The starting design is a 113-residue nanobody set against thioredoxin from Campylobacterales, a member of a family of small redox proteins.

Target sequence: MQKINVVCATCLKINKIPKKDSYKKALCGECKNSLLEKNILDVNEYNLDHILMNSDIPVIIDFWAPWCGPCKSFSPIFEETSKSFVLKALFIKINTQEEQNIAQKYGIQSIPTLVIFKNAEEIKRVSGLIDPTKLSILVQDHL

Starting nanobody: DVQLQASGGGSVQAGGSLRLSCVASQNIFESAISGWYRQVPGSQRERVALISRDRTNYAGSVEGRFTISRDNAKNSIYLQMNNLKPEDSAVYYCRAFNGVTYWGQGTQVTVSS

Backbone model:
């Protein structure tokens, strides 16, 4: 039986769950919220490394800022797509205006920028607005 | 330009111990997600242990037997490997990620039954 570690999008607790093609029910061992209910969260410098180090599923990152018009257009696309990948990929958002140290560390030179991590390694980076179909395909290709 | 140099590999009988070292040419480990990966020929590289600040992560197959640590004054990370098993035999690579990924040269670990 293969098990994987996933990070709860509500409380950040690490949950070891069986790897499956689909899940009917999964509860966080700490906060008891459904792991299927929420798959997107805002992240800061204090919890980013925890998420990246402890996730056995890909982490999909939207780097954005409040002043960025295209970022505002992308946000609902990113959120809706996250619902299709619960427990397959974790979606996080990083506000580069508030998290300037993260933006500098990761060399974020334009926004929106999408970055995909797997096994604490950056495996894909795409700048600019991505439509829902292309985003879904991109995430699926890196599972 | 950061360079990582791994050392400490070798041959050991099952149940034995080894300590791997990785020295960086610059102060990088203090703020990086750093750690050790291993690879058997013909297989994908797998995560063994990670460290960032005071947080650590271990693959399930090594938890309880391996310990990662960092010494910022020496620009080094270490992997203490206890109770070694033949399935731990691999080339071990150290890595640091601070927005850019740096890999060390591999060091061979061979565990005889």
């Amino acid at each position: 039986m293969q098990k994987i570690n996933v990070v709860c999008a509500t409380c950040l607790k690490i949950n070891k769950i069986p790897k499956k093609d689909s899940y009917k029910k999964a509860l966080c061992g700490e906060c008891k919220n459904s792991l299927l209910e929420k798959n997107i969260l805002d992240v800061n410098e204090y919890n980013l490394d925890h998420i990246l180090m402890n996730s056995d599923i890909p982490v999909i990152i939207d780097f954005w800022a409040p002043w960025c018009g295209p970022c505002k257009s992308f946000s609902p696309i990113f959120e809706e797509t996250s619902k299709s990948f619960v427990l397959k990929a974790l979606f996080i958002k990083i506000n580069t205006q508030e998290e300037q140290n993260i933006a500098q560390k990761y060399g974020i030179q334009s926004i929106p920028t999408l970055v995909i991590f797997k096994n604490a390694e950056e495996i894909k980076r795409v700048s600019g607005l991505i439509d829902p179909t292309k985003l879904s395909i991109l995430v699926q290709d890196h599972l | 330009d950061v360079q990582l140099q791994a050392s400490g590999g070798g041959s050991v009988q099952a149940g034995g111990s080894l300590r791997l070292s990785c020295v960086a040419s610059q102060n990088i480990f203090e703020s990086a997600i750093s750690g050790w990966y291993r690879q058997v020929p013909g297989s994908q590289r797998e995560r063994v242990a990670l460290i960032s600040r005071d947080r650590t992560n271990y693959a399930g197959s090594v938890e309880g037997r391996f310990t990662i640590s960092r010494d910022n004054a020496k620009n080094s990370i270490y992997l203490q490997m206890n109770n070694l098993k033949p399935e731990d035999s691999a080339v071990y690579y150290c890595r640091a990620f601070n927005g850019v990924t740096y890999w060390g040269q591999g060091t061979q670990v061979t565990v005889s039954s």

Every structure here is a computer model, and every binding outcome is a prediction drawn from such models. Numbering runs sequentially along each chain, without an antibody scheme.

The binder's I33 in CDR1 and L50, S52, R55 and N57 in CDR2 gather around the target helix bearing D49, H50, L52, M53 and N54. In CDR3, F97 rests on the target's Y106 and F117, while R95 forms a salt bridge with E121. From the framework, Y37 hydrogen-bonds to the backbone of target N119, and R47 pairs with target D56. Each mutant is compared with the baseline, the best design so far.

After F97->Y in CDR3, does the binder attach better?

Result: No, it is predicted to attach about as before. Tyrosine keeps the contacts with target Y106 and F117 and adds a hydrogen bond to E122, but binder I33 slips off target M53. The extra hydroxyl brings no net gain, so the baseline stays.

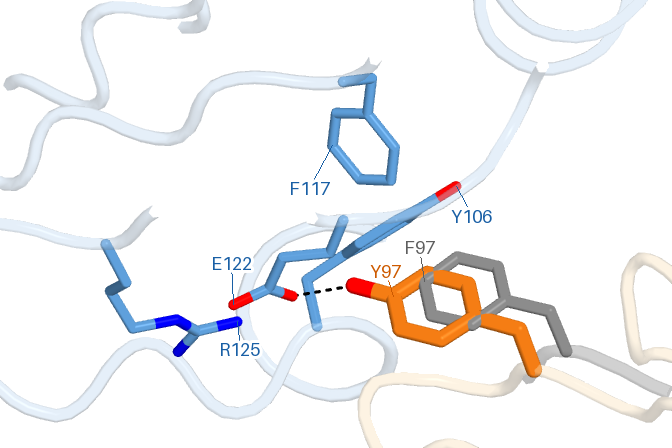
F97->Y beside target Y106, F117 and E122, with the old side chain gray, the new one orange and target residues blue. Each close-up shows one of several predicted models, with close polar atoms joined by dashes; the description keeps to bonds found in a majority of the models.

Does F97->L impair binding?

Result: No, it improves predicted binding and becomes the baseline. Leucine keeps target F117 and gives up Y106; binder N98 settles against target K105, while R95 stops packing on E121. A smaller hydrophobic side chain may let CDR3 seat more comfortably than either ring does.

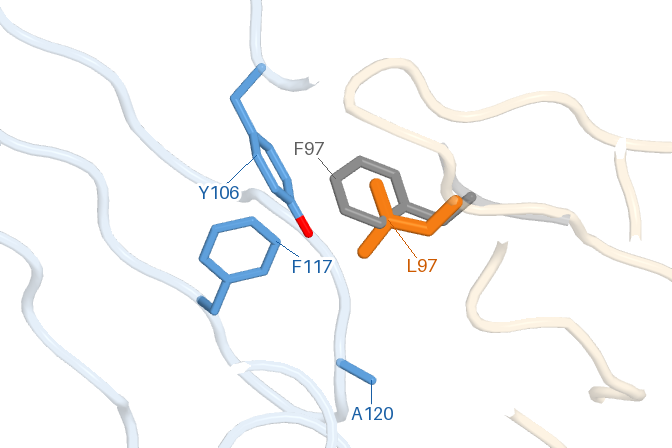
F97->L with target Y106, F117 and A120.

Next door, is N98->S a help, a hindrance or neither?

Result: A hindrance, by prediction. Asparagine lies against target K105, whereas the shorter serine hardly reaches it. That lost reach probably explains the cost, and N98 stays.

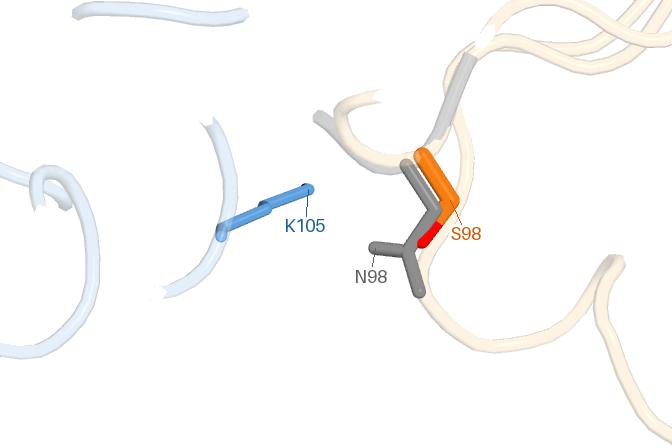
N98->S with target K105.

Together, do I33->L in CDR1, I51->L in CDR2 and V100->R in CDR3 help or hurt?

Result: They help in the model, and all three enter the baseline. Binder position 33 keeps target D49 and M53 but releases L52. Positions 51 and 100 only graze M53 and K105 respectively, before and after, and binder S31 loses a backbone hydrogen bond to K105. These contacts do not explain the gain, and this mutant cannot apportion the credit.

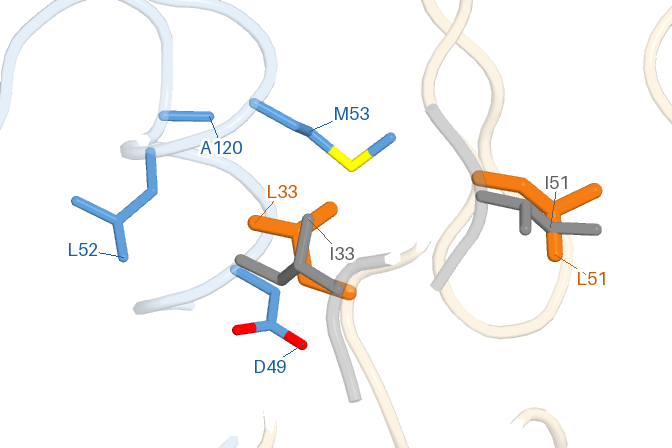
I33->L and I51->L with target D49, L52, M53 and A120.

Is the charge reversal R55->E in CDR2 a stronger or weaker binder than the baseline?

Result: Stronger, as computed, and it is carried forward. Arginine hydrogen-bonds to the backbone of target Y46. Glutamate instead bonds to H50 and N54, still packing on H50 and M53, although binder S52 lets go of target D49. A carboxylate appears well matched to the hydrogen-bond donors on this helix.

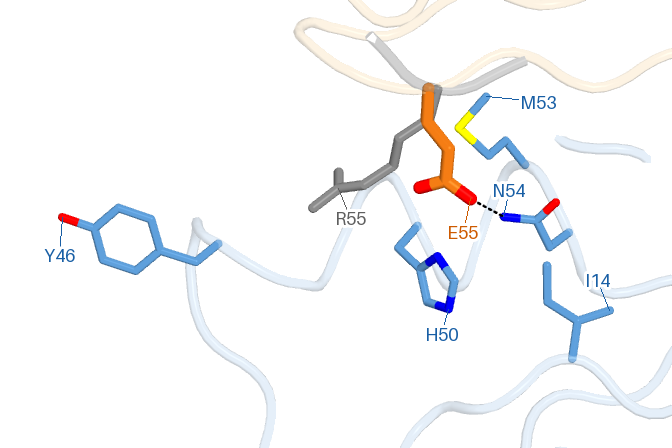
R55->E with target Y46, H50, M53 and N54.

Is a mutant combining L51->I and E55->R in CDR2 with L97->F in CDR3 a stronger binder?

Result: No, it is predicted to be far weaker and is set aside. Position 51 remains marginal, F97 regains target Y106, and R55 trades the bonds to H50 and N54 for the Y46 backbone. Two individually favorable edits are undone here, which fits the decline, though each edit's share is unknown.

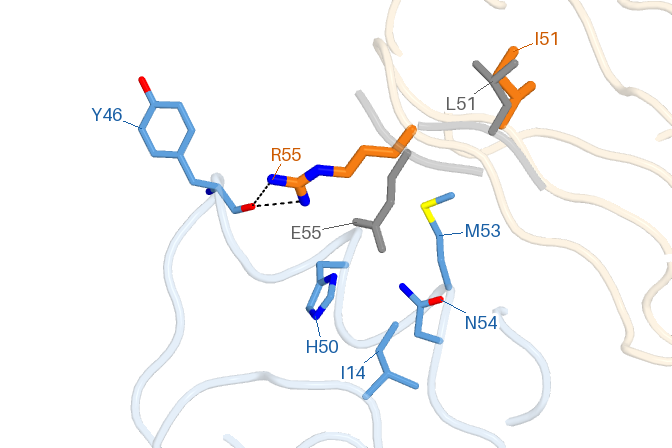
E55->R and L51->I with target Y46, H50, M53 and N54.

With R100->Y in CDR3, does the binder attach better?

Result: No, it attaches far less well in the prediction. Both side chains merely brush target K105, while binder E55 loses its packing on H50. The local contacts do little to explain so large a drop. R100 stays.

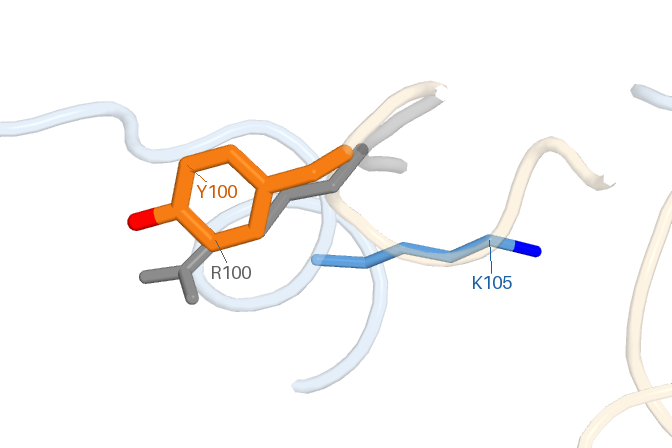
R100->Y with target K105.

Does S31->G in CDR1 impair binding?

Result: No, predicted binding is left intact, and the baseline is unchanged. Serine skims target D49 and glycine skims K105, so this peripheral side chain seems to contribute little.

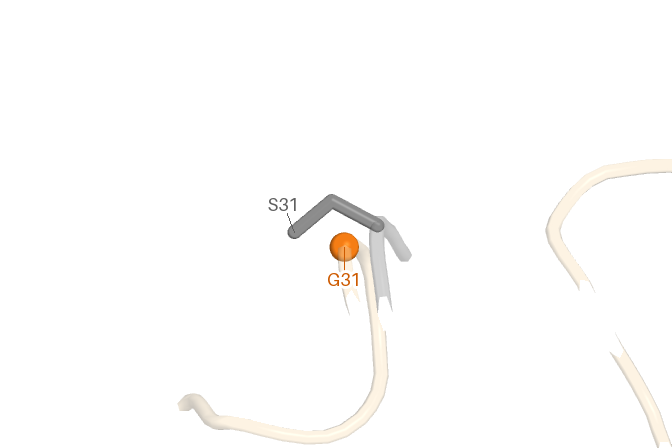
S31->G, with no target residue close enough to be drawn.

What is the verdict on L33->F in CDR1: help, hindrance or neither?

Result: A large predicted hindrance, so leucine stays. In this baseline L33 packs only on target M53. Phenylalanine adds A120, and elsewhere binder S52 bonds to D49, L97 meets Y106 and G99 bonds to the K105 backbone. Perhaps the ring forces a less favorable seating; added contacts need not mean a better fit.

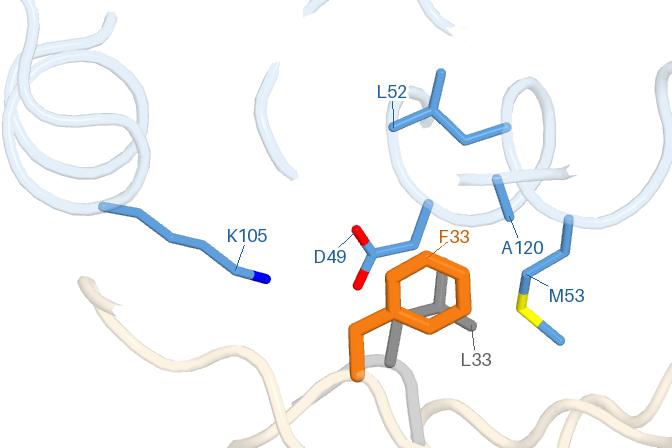
L33->F with target D49, L52, M53 and A120.

Do S31->G, E55->T and G99->S, one in each CDR, help or hurt?

Result: They hurt predicted binding badly and are dropped. Binder G31 and S99 gain backbone hydrogen bonds to target K105, but the short T55 loses H50 and N54 and scarcely meets M53. S31->G is neutral alone, so suspicion falls on the other two without separating them.

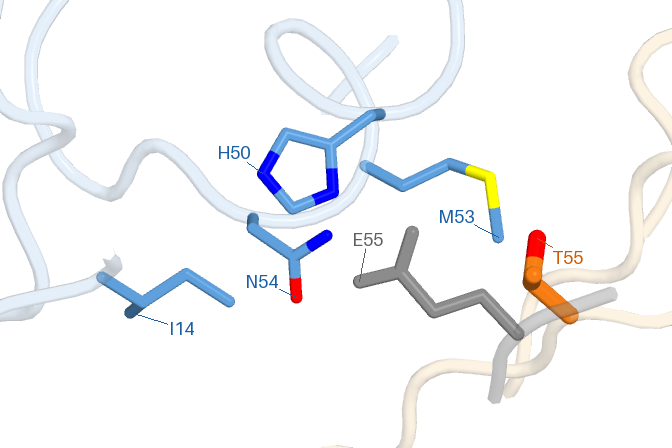
E55->T with target H50, M53 and N54.

Is S52->A in CDR2 stronger or weaker than the baseline?

Result: Neither; it is modelled about on par, and serine stays. Alanine keeps the packing on target M53 and adds D49, suggesting that a small side chain serves here with or without a hydroxyl.

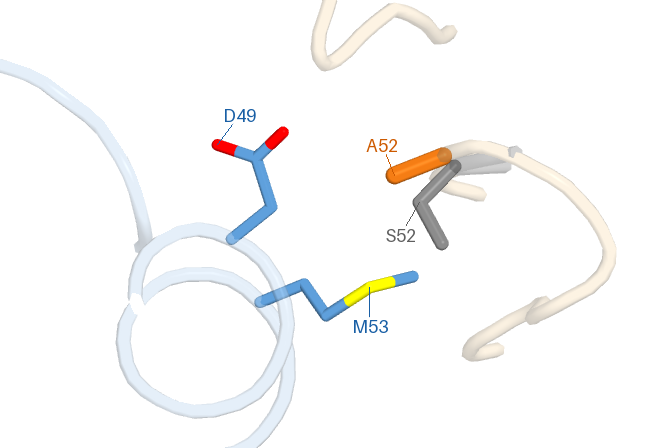
S52->A with target D49 and M53.

Does L33->I in CDR1 make a stronger binder?

Result: No, a weaker one is predicted. Isoleucine packs on target D49 and L52 instead of M53, and the framework's W103 loses its contact with target E121. Branching close to the backbone may suit this spot less well. This isolated reversal supports keeping L33 from the earlier triple edit.

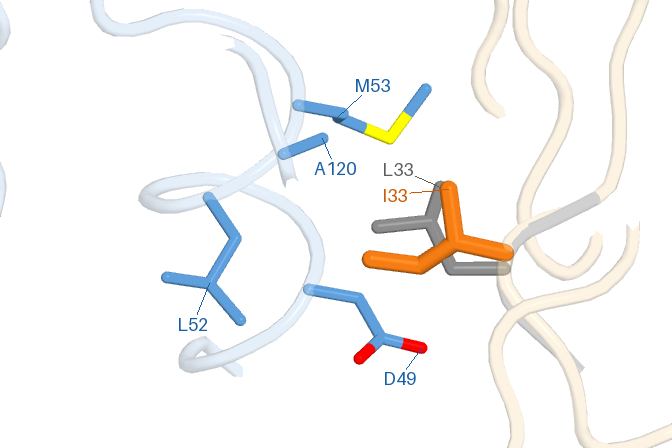
L33->I with target D49, L52 and M53.

After R95->K in CDR3, does the binder attach better?

Result: No, it is expected to attach less well. Both residues are positive and both hydrogen-bond to the backbone of target A120, so the contacts leave the loss unexplained. Arginine's broad, flat tip may offer better geometry, and it stays.

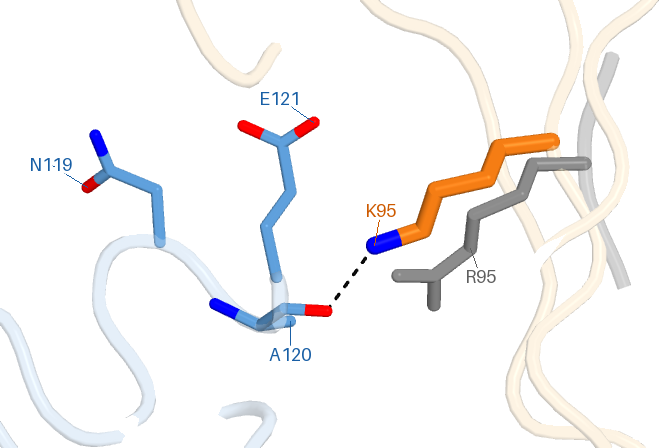
R95->K with target N119, A120 and E121.

Does G99->Y in CDR3 impair binding?

Result: Yes, computed binding is impaired. Glycine sits lightly beside target K105 and Y106. Tyrosine forms a backbone-to-backbone bond with K105, packs on G107 and hydrogen-bonds to Q109, yet it does not displace the baseline. The loop may need a conformation that glycine adopts more easily.

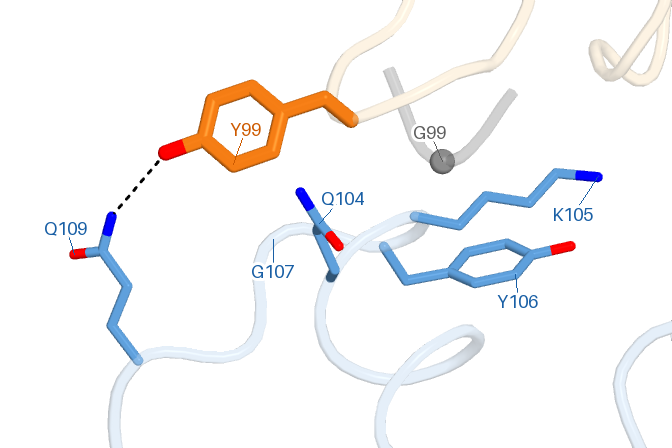
G99->Y with target K105, Y106, G107 and Q109.

Is R100->I in CDR3 a help, a hindrance or neither?

Result: A hindrance in the model. Isoleucine, like arginine, is barely in contact with target K105. Arginine thus outperforms both uncharged replacements and stays, possibly because a charged side chain suits this edge position, though the contacts show no cause.

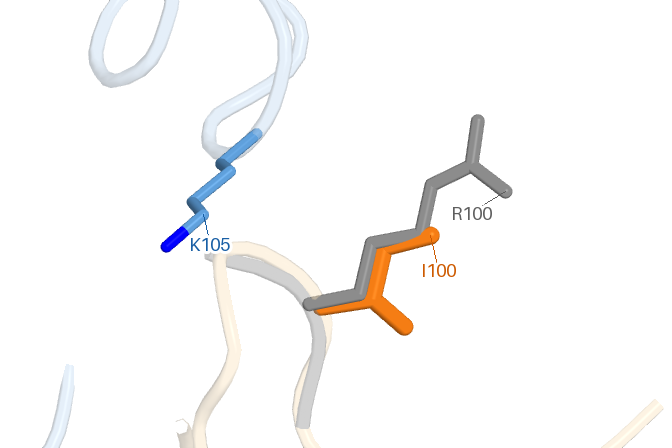
R100->I with target K105.

Does E55->Y in CDR2 help or hurt?

Result: It hurts greatly, by prediction, and is not kept. Tyrosine retains packing on target M53 but loses the hydrogen bonds to H50 and N54. Arginine and threonine lack those bonds too, which strengthens the inference that they underlie glutamate's advantage.

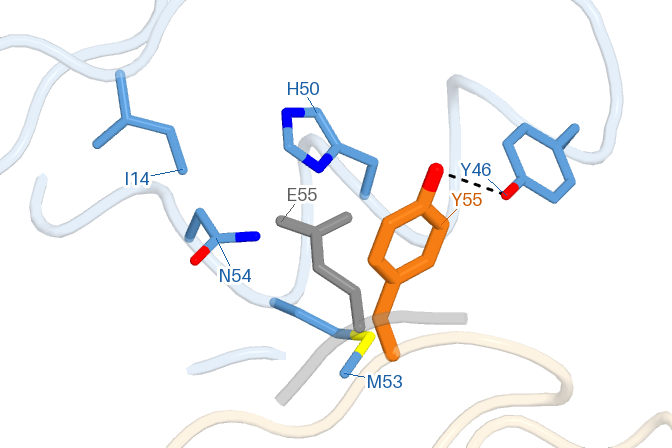
E55->Y with target H50, M53 and N54.

Is G99->A in CDR3 stronger or weaker than the baseline?

Result: Far weaker, as modelled, despite a new backbone bond to target K105 and packing of binder L97 on Y106. A methyl group costs more than tyrosine's ring, so bulk alone is an unlikely cause. Losing glycine's backbone freedom is consistent with every replacement tried, and G99 stays.

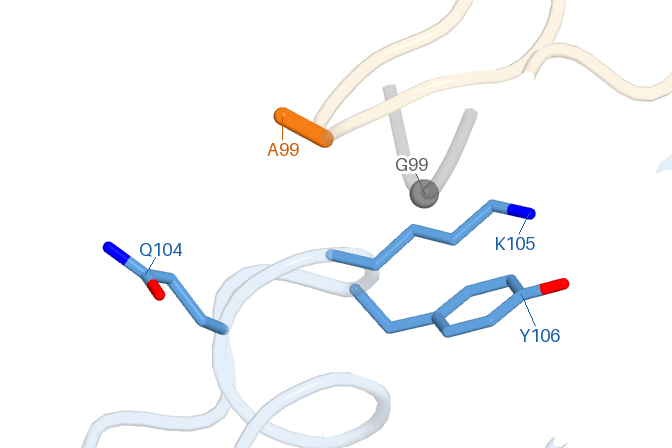
G99->A with target Q104, K105 and Y106.

Do L33->I in CDR1, N57->K in CDR2 and L97->F in CDR3 make a stronger binder?

Result: No, the mutant is predicted to be far weaker and is discarded. Binder I33 trades target M53 for D49, and F97 regains Y106. K57 keeps the backbone bond to M53 and gains a salt bridge with D56, but gives up asparagine's packing on M53 and its bond to N54. The framework's Y37 and W103 also lose their holds on target N119 and E121. With two less favored residues restored alongside it, lysine cannot be judged separately.

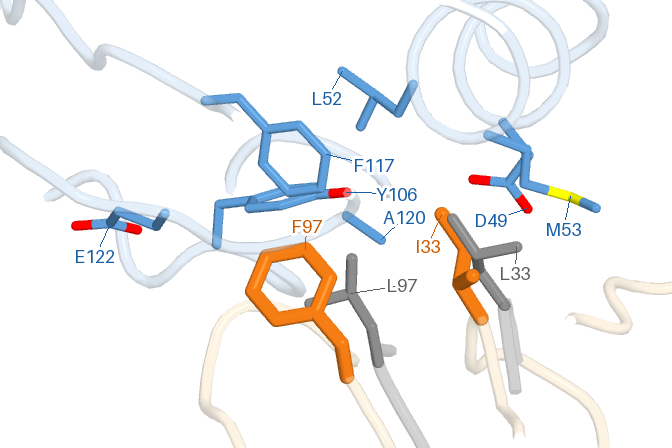
L97->F and L33->I with target D49, M53, Y106 and F117.

The best design overall carries I33->L, I51->L, R55->E, F97->L and V100->R. It is predicted to bind far better than the start, with a confidently modelled interface.

Final nanobody: DVQLQASGGGSVQAGGSLRLSCVASQNIFESALSGWYRQVPGSQRERVALLSRDETNYAGSVEGRFTISRDNAKNSIYLQMNNLKPEDSAVYYCRALNGRTYWGQGTQVTVSS

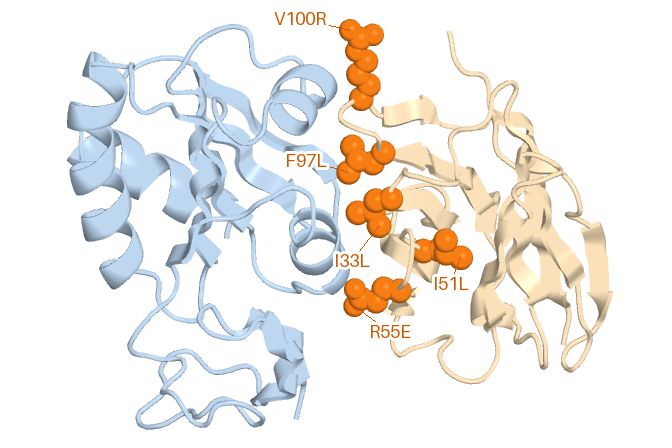
The final complex, with the target pale blue, the binder pale orange and side chains that differ from the start as orange spheres.

What, then, does this target want? The predictions favor enclosing its M53 with the binder's L33, L50, a small residue at 52, E55 and N57, with glutamate at 55 bonding to target H50 and N54. In CDR3 they favor R95 at the target's A120 backbone, leucine at 97 against F117, N98 reaching K105, glycine at 99 and arginine at 100. The framework's Y37, R47 and W103 meet target N119, D56 and E121, though none is tested by an edit, and binder position 31 tolerates serine or glycine.

The predictions argue against rings at binder positions 33, 55, 97 and 100, isoleucine at 33 or 100, arginine at 55, lysine at 95, serine at 98 and replacing G99. Extra contacts with target D49, Y106 or the K105 backbone often appear in poorer mutants, so they are no reason on their own to keep an edit.